# Side-chain chemistry at a nanobody interface with a synthetase B5 domain

A surface that mixes hydrophobic and charged groups makes competing demands: a binder must cover the former without stripping water from the latter and leaving them unpartnered. The site considered here, on the B5 domain of the *Leptospira interrogans* phenylalanine--tRNA ligase beta subunit, places phenylalanine, isoleucine and proline among histidines, carboxylates and lysines. All structures are computed rather than measured, so every effect on binding is a prediction.

Target sequence: HKEVRIHTDIHFINAKLGVTLSQGDITDILERLHFIVSWKGEHLEVLVPKFRHNYDVTIPEDLVEEIGRTKGYDTIQV

Starting nanobody sequence: QVQLQESGGGLVQAGGSLRLSCAASGNISNIYIMGWYRQAPGKEREFVASIYADGSISYADSVKGRFTISRDNAKNTVYLQMNSLKPEDTAVYYCAVFFNVPVVDGDDYEYWGQGTQVTVSS

Predicted structure:
Amino acid sequence: HKEVRIHTDIHFINAKLGVTLSQGDITDILERLHFIVSWKGEHLEVLVPKFRHNYDVTIPEDLVEEIGRTKGYDTIQV
Amino acid sequence: QVQLQESGGGLVQAGGSLRLSCAASGNISNIYIMGWYRQAPGKEREFVASIYADGSISYADSVKGRFTISRDNAKNTVYLQMNSLKPEDTAVYYCAVFFNVPVVDGDDYEYWGQGTQVTVSS
Repeated sequence: HKEVRIHTDIHFINAKLGVTLSQGDITDILERLHFIVSWKGEHLEVLVPKFRHNYDVTIPEDLVEEIGRTKGYDTIQV
Repeated sequence: QVQLQESGGGLVQAGGSLRLSCAASGNISNIYIMGWYRQAPGKEREFVASIYADGSISYADSVKGRFTISRDNAKNTVYLQMNSLKPEDTAVYYCAVFFNVPVVDGDDYEYWGQGTQVTVSS
């Protein structure tokens, strides 16, 4: 299997979630899920672990879903 | 396997405008993100703007409201309209493309242009 790498940015993530997470918040969530996170300014590179390659975590929207699920979507929506 | 050609840079007075273009060619059918980044001397490269395959657009806080990214799908060209330019916008501007998930051995996830200089004088 090829390495799976996702490129996105903090503004895409926050716009999709409807909230304002810091880079640290995003990093903490993703690393707890075993993603490897690298920031270059506001740009985010995420390396997906090999045991997740057959999962539907291949695009930035998938990362948004993972972050939102961990953060508790119920607490974000009124 | 992807070639990027930036154009449109130059010298402009503060408050002025420039329009950057980036034409993509080669094996481009799976590009997920097209965007602009910039690097001032002695600084790290920073995000400026991106347009995603689903049409979503992101801007860095420092350029929001002044810069507009757009795309011409027929020409595989992305544009950056830069208005109300400031001296701190002075940098080399790079076009970049990012792929979703390369499933072919040897393919890269990202490709970068050579950069175009933007200089904003006070």

Residues are numbered sequentially along each chain, without an antibody numbering scheme, and belong to the nanobody unless marked as the target's. Each variant is built on and compared with the baseline, the best design so far.

## V101T + V103T + Y109S

In CDR3, V101 rests on target T58, V103 grazes target K2, and Y109 lies against target V4 and R5 while hydrogen-bonding to the target E3 backbone. After these mutations, the binder is predicted to gain affinity, and it becomes the baseline.

S109 hydrogen-bonds to target H7, against which E110 now packs. T101 has no stable partner, and T103 brushes target K2 and E3. Smaller or more polar side chains may suit this charged edge, though no mutation can be credited individually.

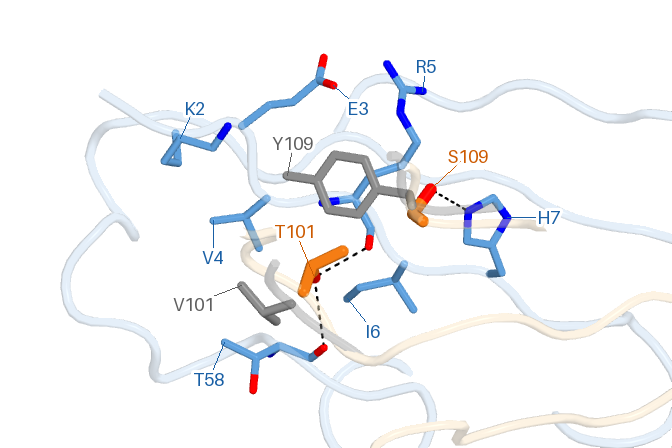
Y109S and V101T near target residues K2 to H7 and T58, with old side chains gray, new ones orange and target residues blue. Dashes in these pictures mark polar contacts in a single prediction; only those that persist from model to model count as bonds in the text.

## T101E + G106E

Neither CDR3 residue, T101 or G106, makes lasting contact with the target. Given these mutations, the variant is expected to bind about as well as the baseline, which is retained.

E101 remains unengaged. E106 forms a salt bridge with target R5 but also approaches target E45, so attraction and repulsion may cancel.

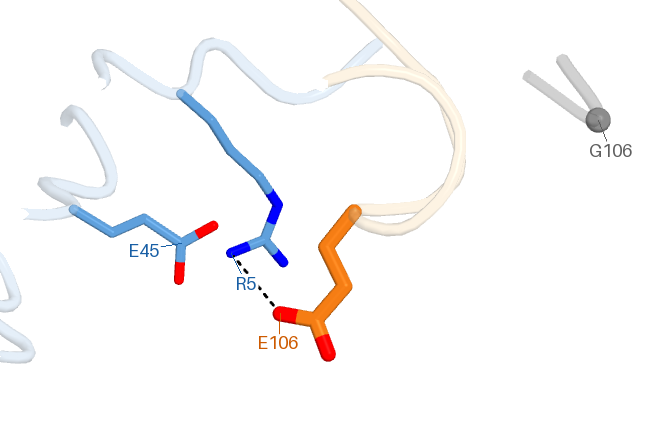
G106E near target R5 and E45, with the old binder laid onto the new pose.

## F98S + P102Y + S109T

Within CDR3, F98 packs against target H7 and H43, P102 meets target K2, V4 and Y55, and S109 hydrogen-bonds to target H7. Set against the baseline, the variant is predicted to bind far more weakly and is discarded.

No reliable pose emerges. Losing the aromatic ring beside the target histidines is a plausible cause, but the mutations are not separated.

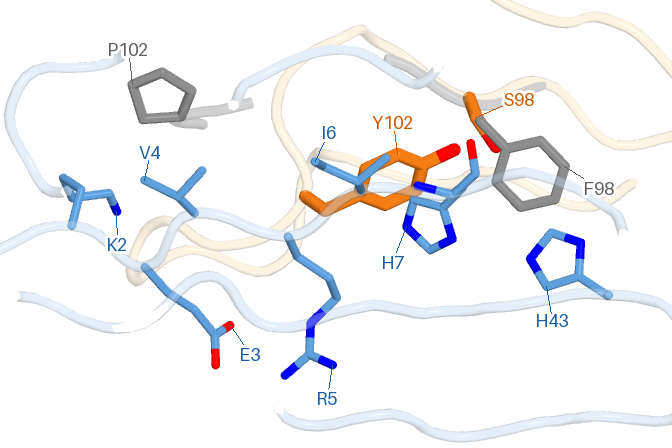
P102Y and F98S near target K2 to H7 and H43, with the variant laid onto the earlier pose.

## I33L

I33, in CDR1, leans on target H7. After I33L, the model shows a gain in affinity, and the mutation enters the baseline.

L33 keeps that contact, while Y32 exchanges a hydrogen bond to target E61 for one to the target H7 backbone. The D61 backbone bonds to target E42 and N100 to target T58, although framework F47 leaves target H11 and E42. Moving the side-chain branch one carbon outward may let CDR1 settle more favorably.

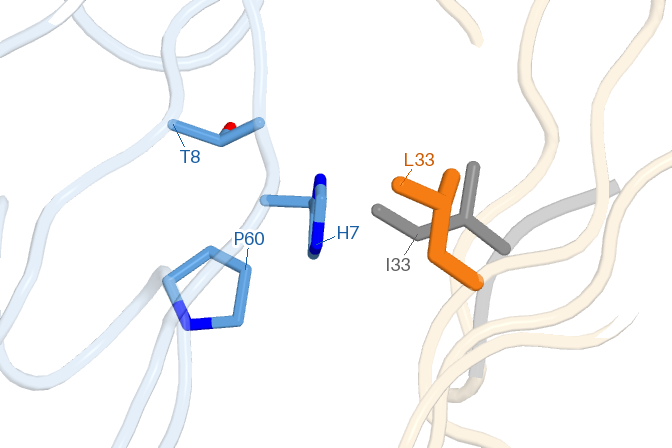
I33L beside target H7, T8 and P60.

## G106A

G106 has no persistent target partner. Given G106A, the variant is expected to fall short of the baseline and is set aside.

A106 touches target R5, and S50 and S109 gain hydrogen bonds to target D9 and H7, respectively. However, Y32 returns from the target H7 backbone to target E61, L33 leaves target H7, and Y52 leaves target P60. These losses may outweigh the gains, though the contacts do not explain how one methyl group causes them.

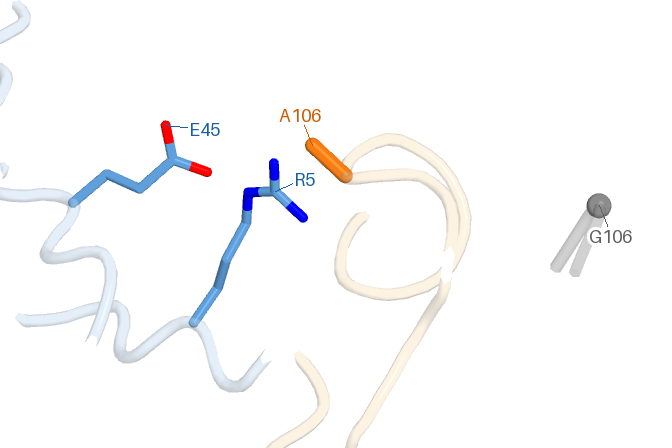
G106A near target R5 and E45, with the old binder laid onto the new pose.

## Y52Q + D54N

In CDR2, Y52 hydrogen-bonds to target T8 and D9 and packs against target F12 and P60. D54 forms a salt bridge with target K16, close to target E61. The variant's modelled binding is far inferior to the baseline's, and it is dropped.

The complex cannot be placed with confidence. Amides preserve hydrogen-bonding capacity but supply neither ring nor charge, and either loss could be responsible.

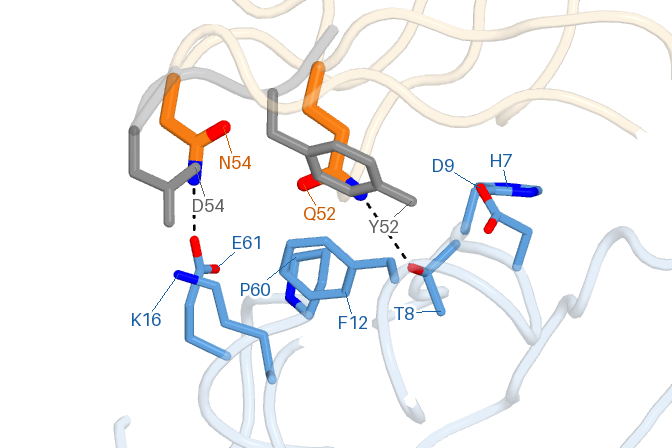
Y52Q and D54N near target T8, D9, F12, K16, P60 and E61.

## Y32F + S50K + D105L

Y32 bonds to the target H7 backbone and covers target I59 and P60. S50, in CDR2, skims target D9, while D105 in CDR3 has no steady partner. After these mutations, predicted affinity falls steeply, so the baseline stands.

No dependable pose is obtained. F32 lacks the hydrogen-bonding hydroxyl and K50 may crowd the interface, but their effects cannot be distinguished.

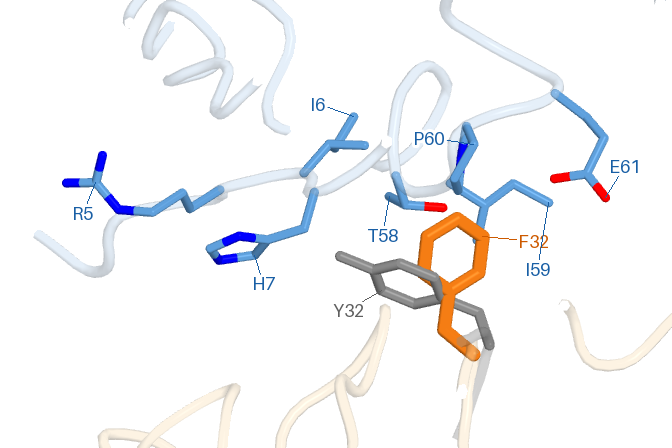
Y32F near target H7, I59, P60 and E61, with the variant laid onto the earlier pose.

## Y32W + F98L + V104I

Y32 spans the target's H7 backbone, I59 and P60, F98 rests on target H7, and V104 in CDR3 is unengaged. Given these mutations, the variant is expected to bind less well than the baseline and is not kept.

The pose shifts. W32 packs on target T8, F12 and P60 without the backbone bond, L98 meets target H7, T8 and H43, and I104 stays free. L33, Y37 and F47 lose their respective packing on target H7, H43 and D9. New contacts elsewhere apparently fail to compensate.

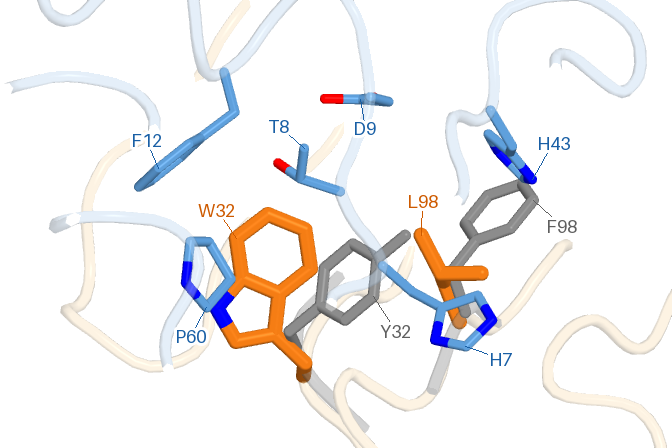
Y32W and F98L near target H7, T8, F12, H43 and P60, with the old binder laid onto the new pose.

## I57L + N100A

I57 in CDR2 makes no sustained contact, whereas N100 in CDR3 hydrogen-bonds to target T58 and touches target I59. Compared with the baseline, the variant's predicted binding is superior, and both mutations are carried forward.

L57 remains unengaged, and A100 only grazes target T58 and I59. The contacts do not explain the gain; possibly the amide cost more to desolvate than its bond returned.

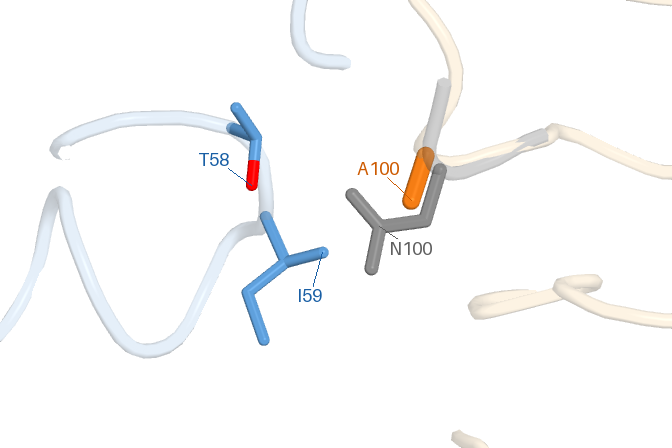
N100A beside target T58 and I59.

## P102G

P102 sits against target V4 and Y55. After P102G, predicted affinity is roughly level with the baseline, which stays unchanged.

G102 retains only a glancing contact with target Y55, suggesting that neither proline's packing nor its rigidity is essential.

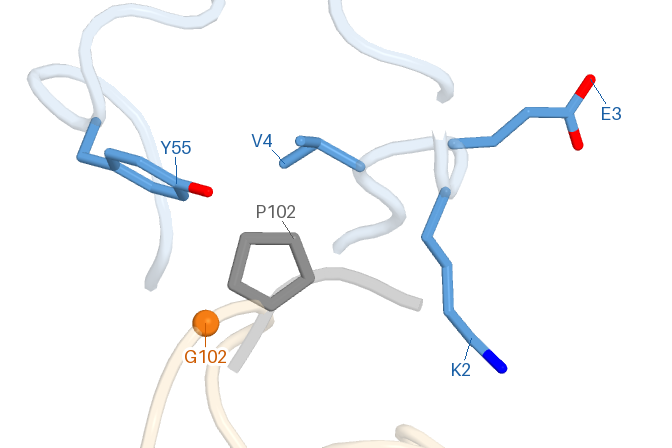
P102G near target K2, E3, V4 and Y55.

## T103I

T103 shares a backbone-to-backbone hydrogen bond with target E3. Given T103I, the variant is expected to approximately equal the baseline, and threonine is retained.

The I103 backbone bonds to target K2 instead. Main-chain contact probably makes side-chain identity secondary here.

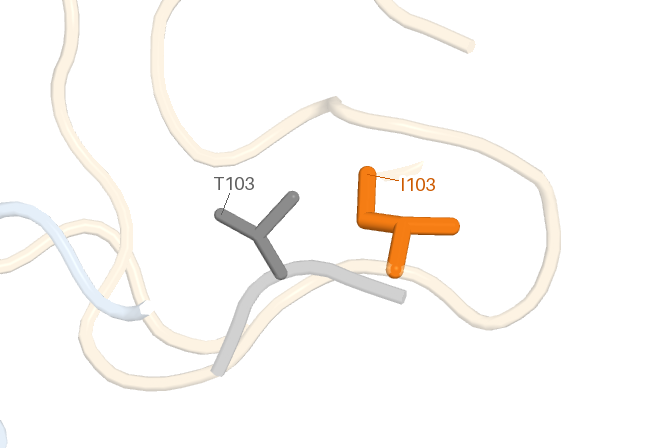
T103I with the old binder laid onto the new pose and no target residue close enough to draw.

## F98L

F98 presents its ring to target H7. Against the baseline, the F98L variant is predicted to be far inferior and is rejected.

This mutation alone leaves no trustworthy pose, suggesting that a flat aromatic face suits the histidine better than a branched aliphatic group. Leucine does reach the target histidines alongside Y32W + V104I, but in a shifted pose also predicted to be weaker.

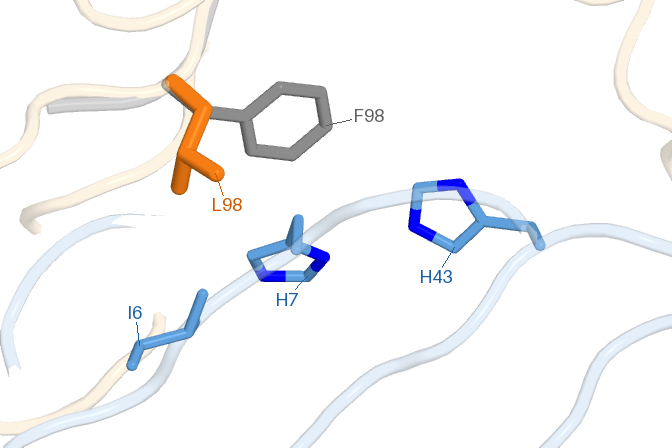
F98L near target I6, H7 and H43, with the variant laid onto the earlier pose.

## Y32T + Y52Q + V104G

Y32 and Y52 flank target P60, bonding respectively to the target's H7 backbone and to its T8 and D9. V104 now lies against target K2. After these mutations, the model shows a large loss in affinity, and the baseline is kept.

T32 and G104 scarcely reach target P60 and K2, respectively. Q52 keeps target T8 and F12 but loses target D9 and P60, while L33 and E110 lose their contacts with target H7. Removing both rings probably leaves the hydrophobic patch poorly covered.

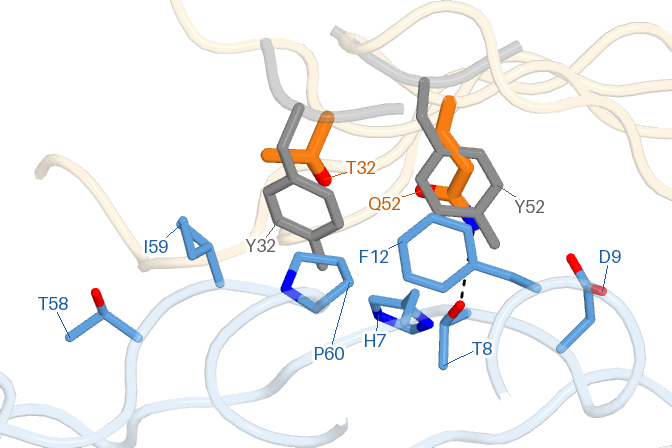
Y52Q and Y32T near target H7, T8, D9, F12, I59 and P60.

## Y59K + F98L

Y59 in CDR2 bonds through its backbone to target H11, and F98 contacts target H7. Given these mutations, the variant is expected to fall far short of the baseline and is abandoned.

Its pose is unresolved. Because F98L alone does the same, little can be inferred about K59.

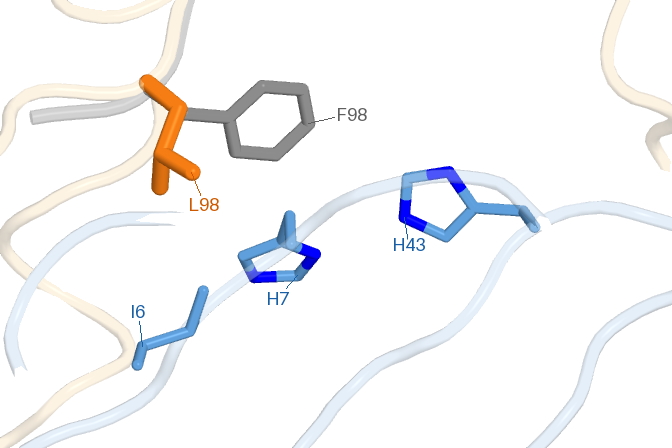
F98L near target I6, H7 and H43, with this variant laid onto the earlier pose.

## D54E + S56I + S58G

Along CDR2, D54 pairs with target K16, S56 touches target F12 and bonds to target K16, and S58 bonds to target D9 and the target F12 backbone. Modelled binding is much poorer than the baseline's, so none of these mutations is adopted.

E54 preserves the salt bridge, and I56 packs on target F12, A15 and K16, but both serines' hydrogen bonds disappear and L33 leaves target H7. Added hydrophobic contact seems a poor substitute for these polar interactions.

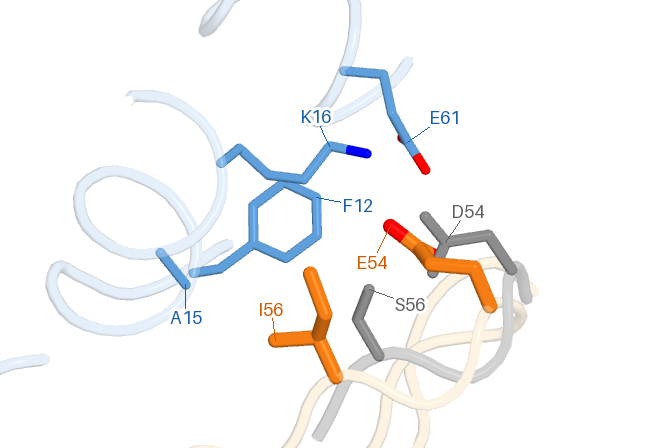
D54E and S56I near target F12, A15, K16 and E61.

## Y52V + S56V

Y52 and S56 both touch target F12, with Y52 bonding to target T8 and D9, and S56 to target K16. After these mutations, predicted affinity drops sharply, leaving the baseline in place.

No convincing pose remains. Valine side chains cannot hydrogen-bond, and V52 probably lacks the reach to cover target P60.

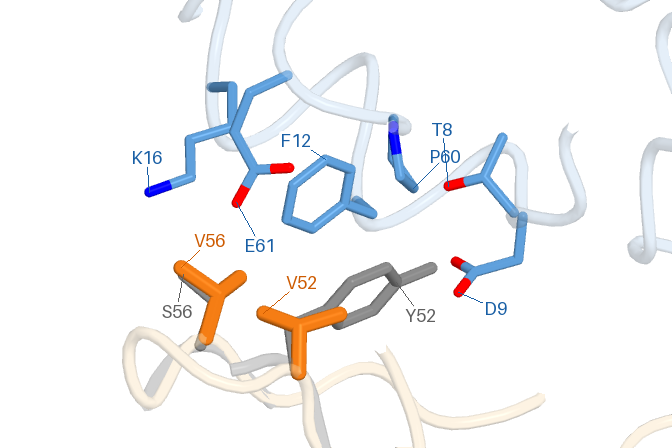
Y52V and S56V near target T8, D9, F12, K16 and P60, with the variant laid onto the earlier pose.

## Y59S + A100Y + P102Y

The Y59 backbone bonds to target H11, A100 brushes target T58 and I59, and P102 contacts target V4 and Y55. Given these mutations, the variant is expected to roughly match the baseline, which is retained.

S59 keeps the backbone bond, Y100 packs on target I59, and Y102 on target Y55 and T58. These positions appear to accommodate different sizes without net benefit.

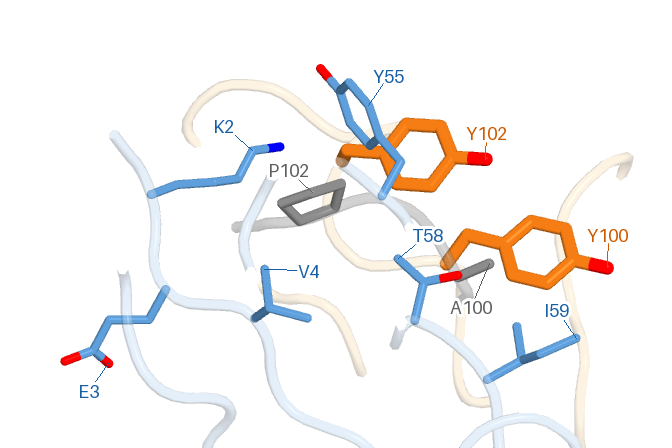
P102Y and A100Y near target V4, Y55, T58 and I59.

## L33I + P102V

L33 packs against target H7, and P102 against target V4 and Y55. Set against the baseline, the variant's predicted binding is inferior, and it is not adopted.

I33 still meets target H7, while V102 only skims target K2 to R5. Y32 reverts from the target H7 backbone to target E61, and S109 replaces E110 in bonding to target H7. The earlier I33L result and the tolerance of position 102 point to the reversion as the likelier cause.

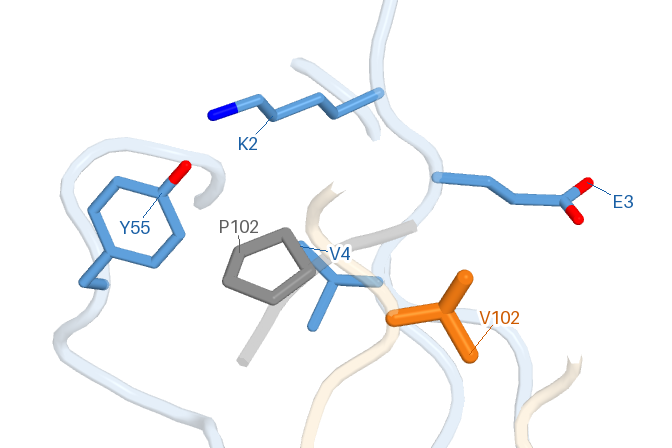
P102V near target K2, E3, V4 and Y55.

## The resulting design

The best design carries I33L + I57L + N100A + V101T + V103T + Y109S. It is predicted to bind far better than the starting nanobody, with moderate confidence in the modelled interface.

Final sequence: QVQLQESGGGLVQAGGSLRLSCAASGNISNIYLMGWYRQAPGKEREFVASIYADGSLSYADSVKGRFTISRDNAKNTVYLQMNSLKPEDTAVYYCAVFFATPTVDGDDSEYWGQGTQVTVSS

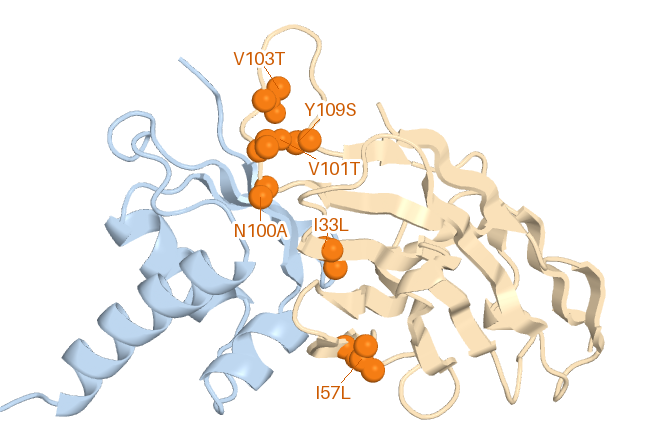
The final complex, with the target pale blue, the binder pale orange and side chains that differ from the start as orange spheres.

## What the predictions favor

Around target H7, the predictions favor aromatic F98 and leucine over isoleucine at position 33, each supported by a single mutation. Tyrosines at 32 and 52 combine packing on the target's F12, I59 and P60 with hydrogen bonds to its H7 backbone, T8 and D9. Small hydroxyl side chains at 56 and 58 and a carboxylate at 54 complement target D9, F12 and K16. The evidence for these tyrosines and polar residues comes from combined mutations and is less specific.

Positions 59 and 103 bond through their backbones and, like 100 and 102, appear permissive. The predictions argue against removing the central aromatic rings, trading CDR2 hydrogen bonds for hydrophobic bulk, or placing alanine at 106. Additional contacts at the periphery offer little modelled benefit, especially when they accompany a loss of contact with target H7.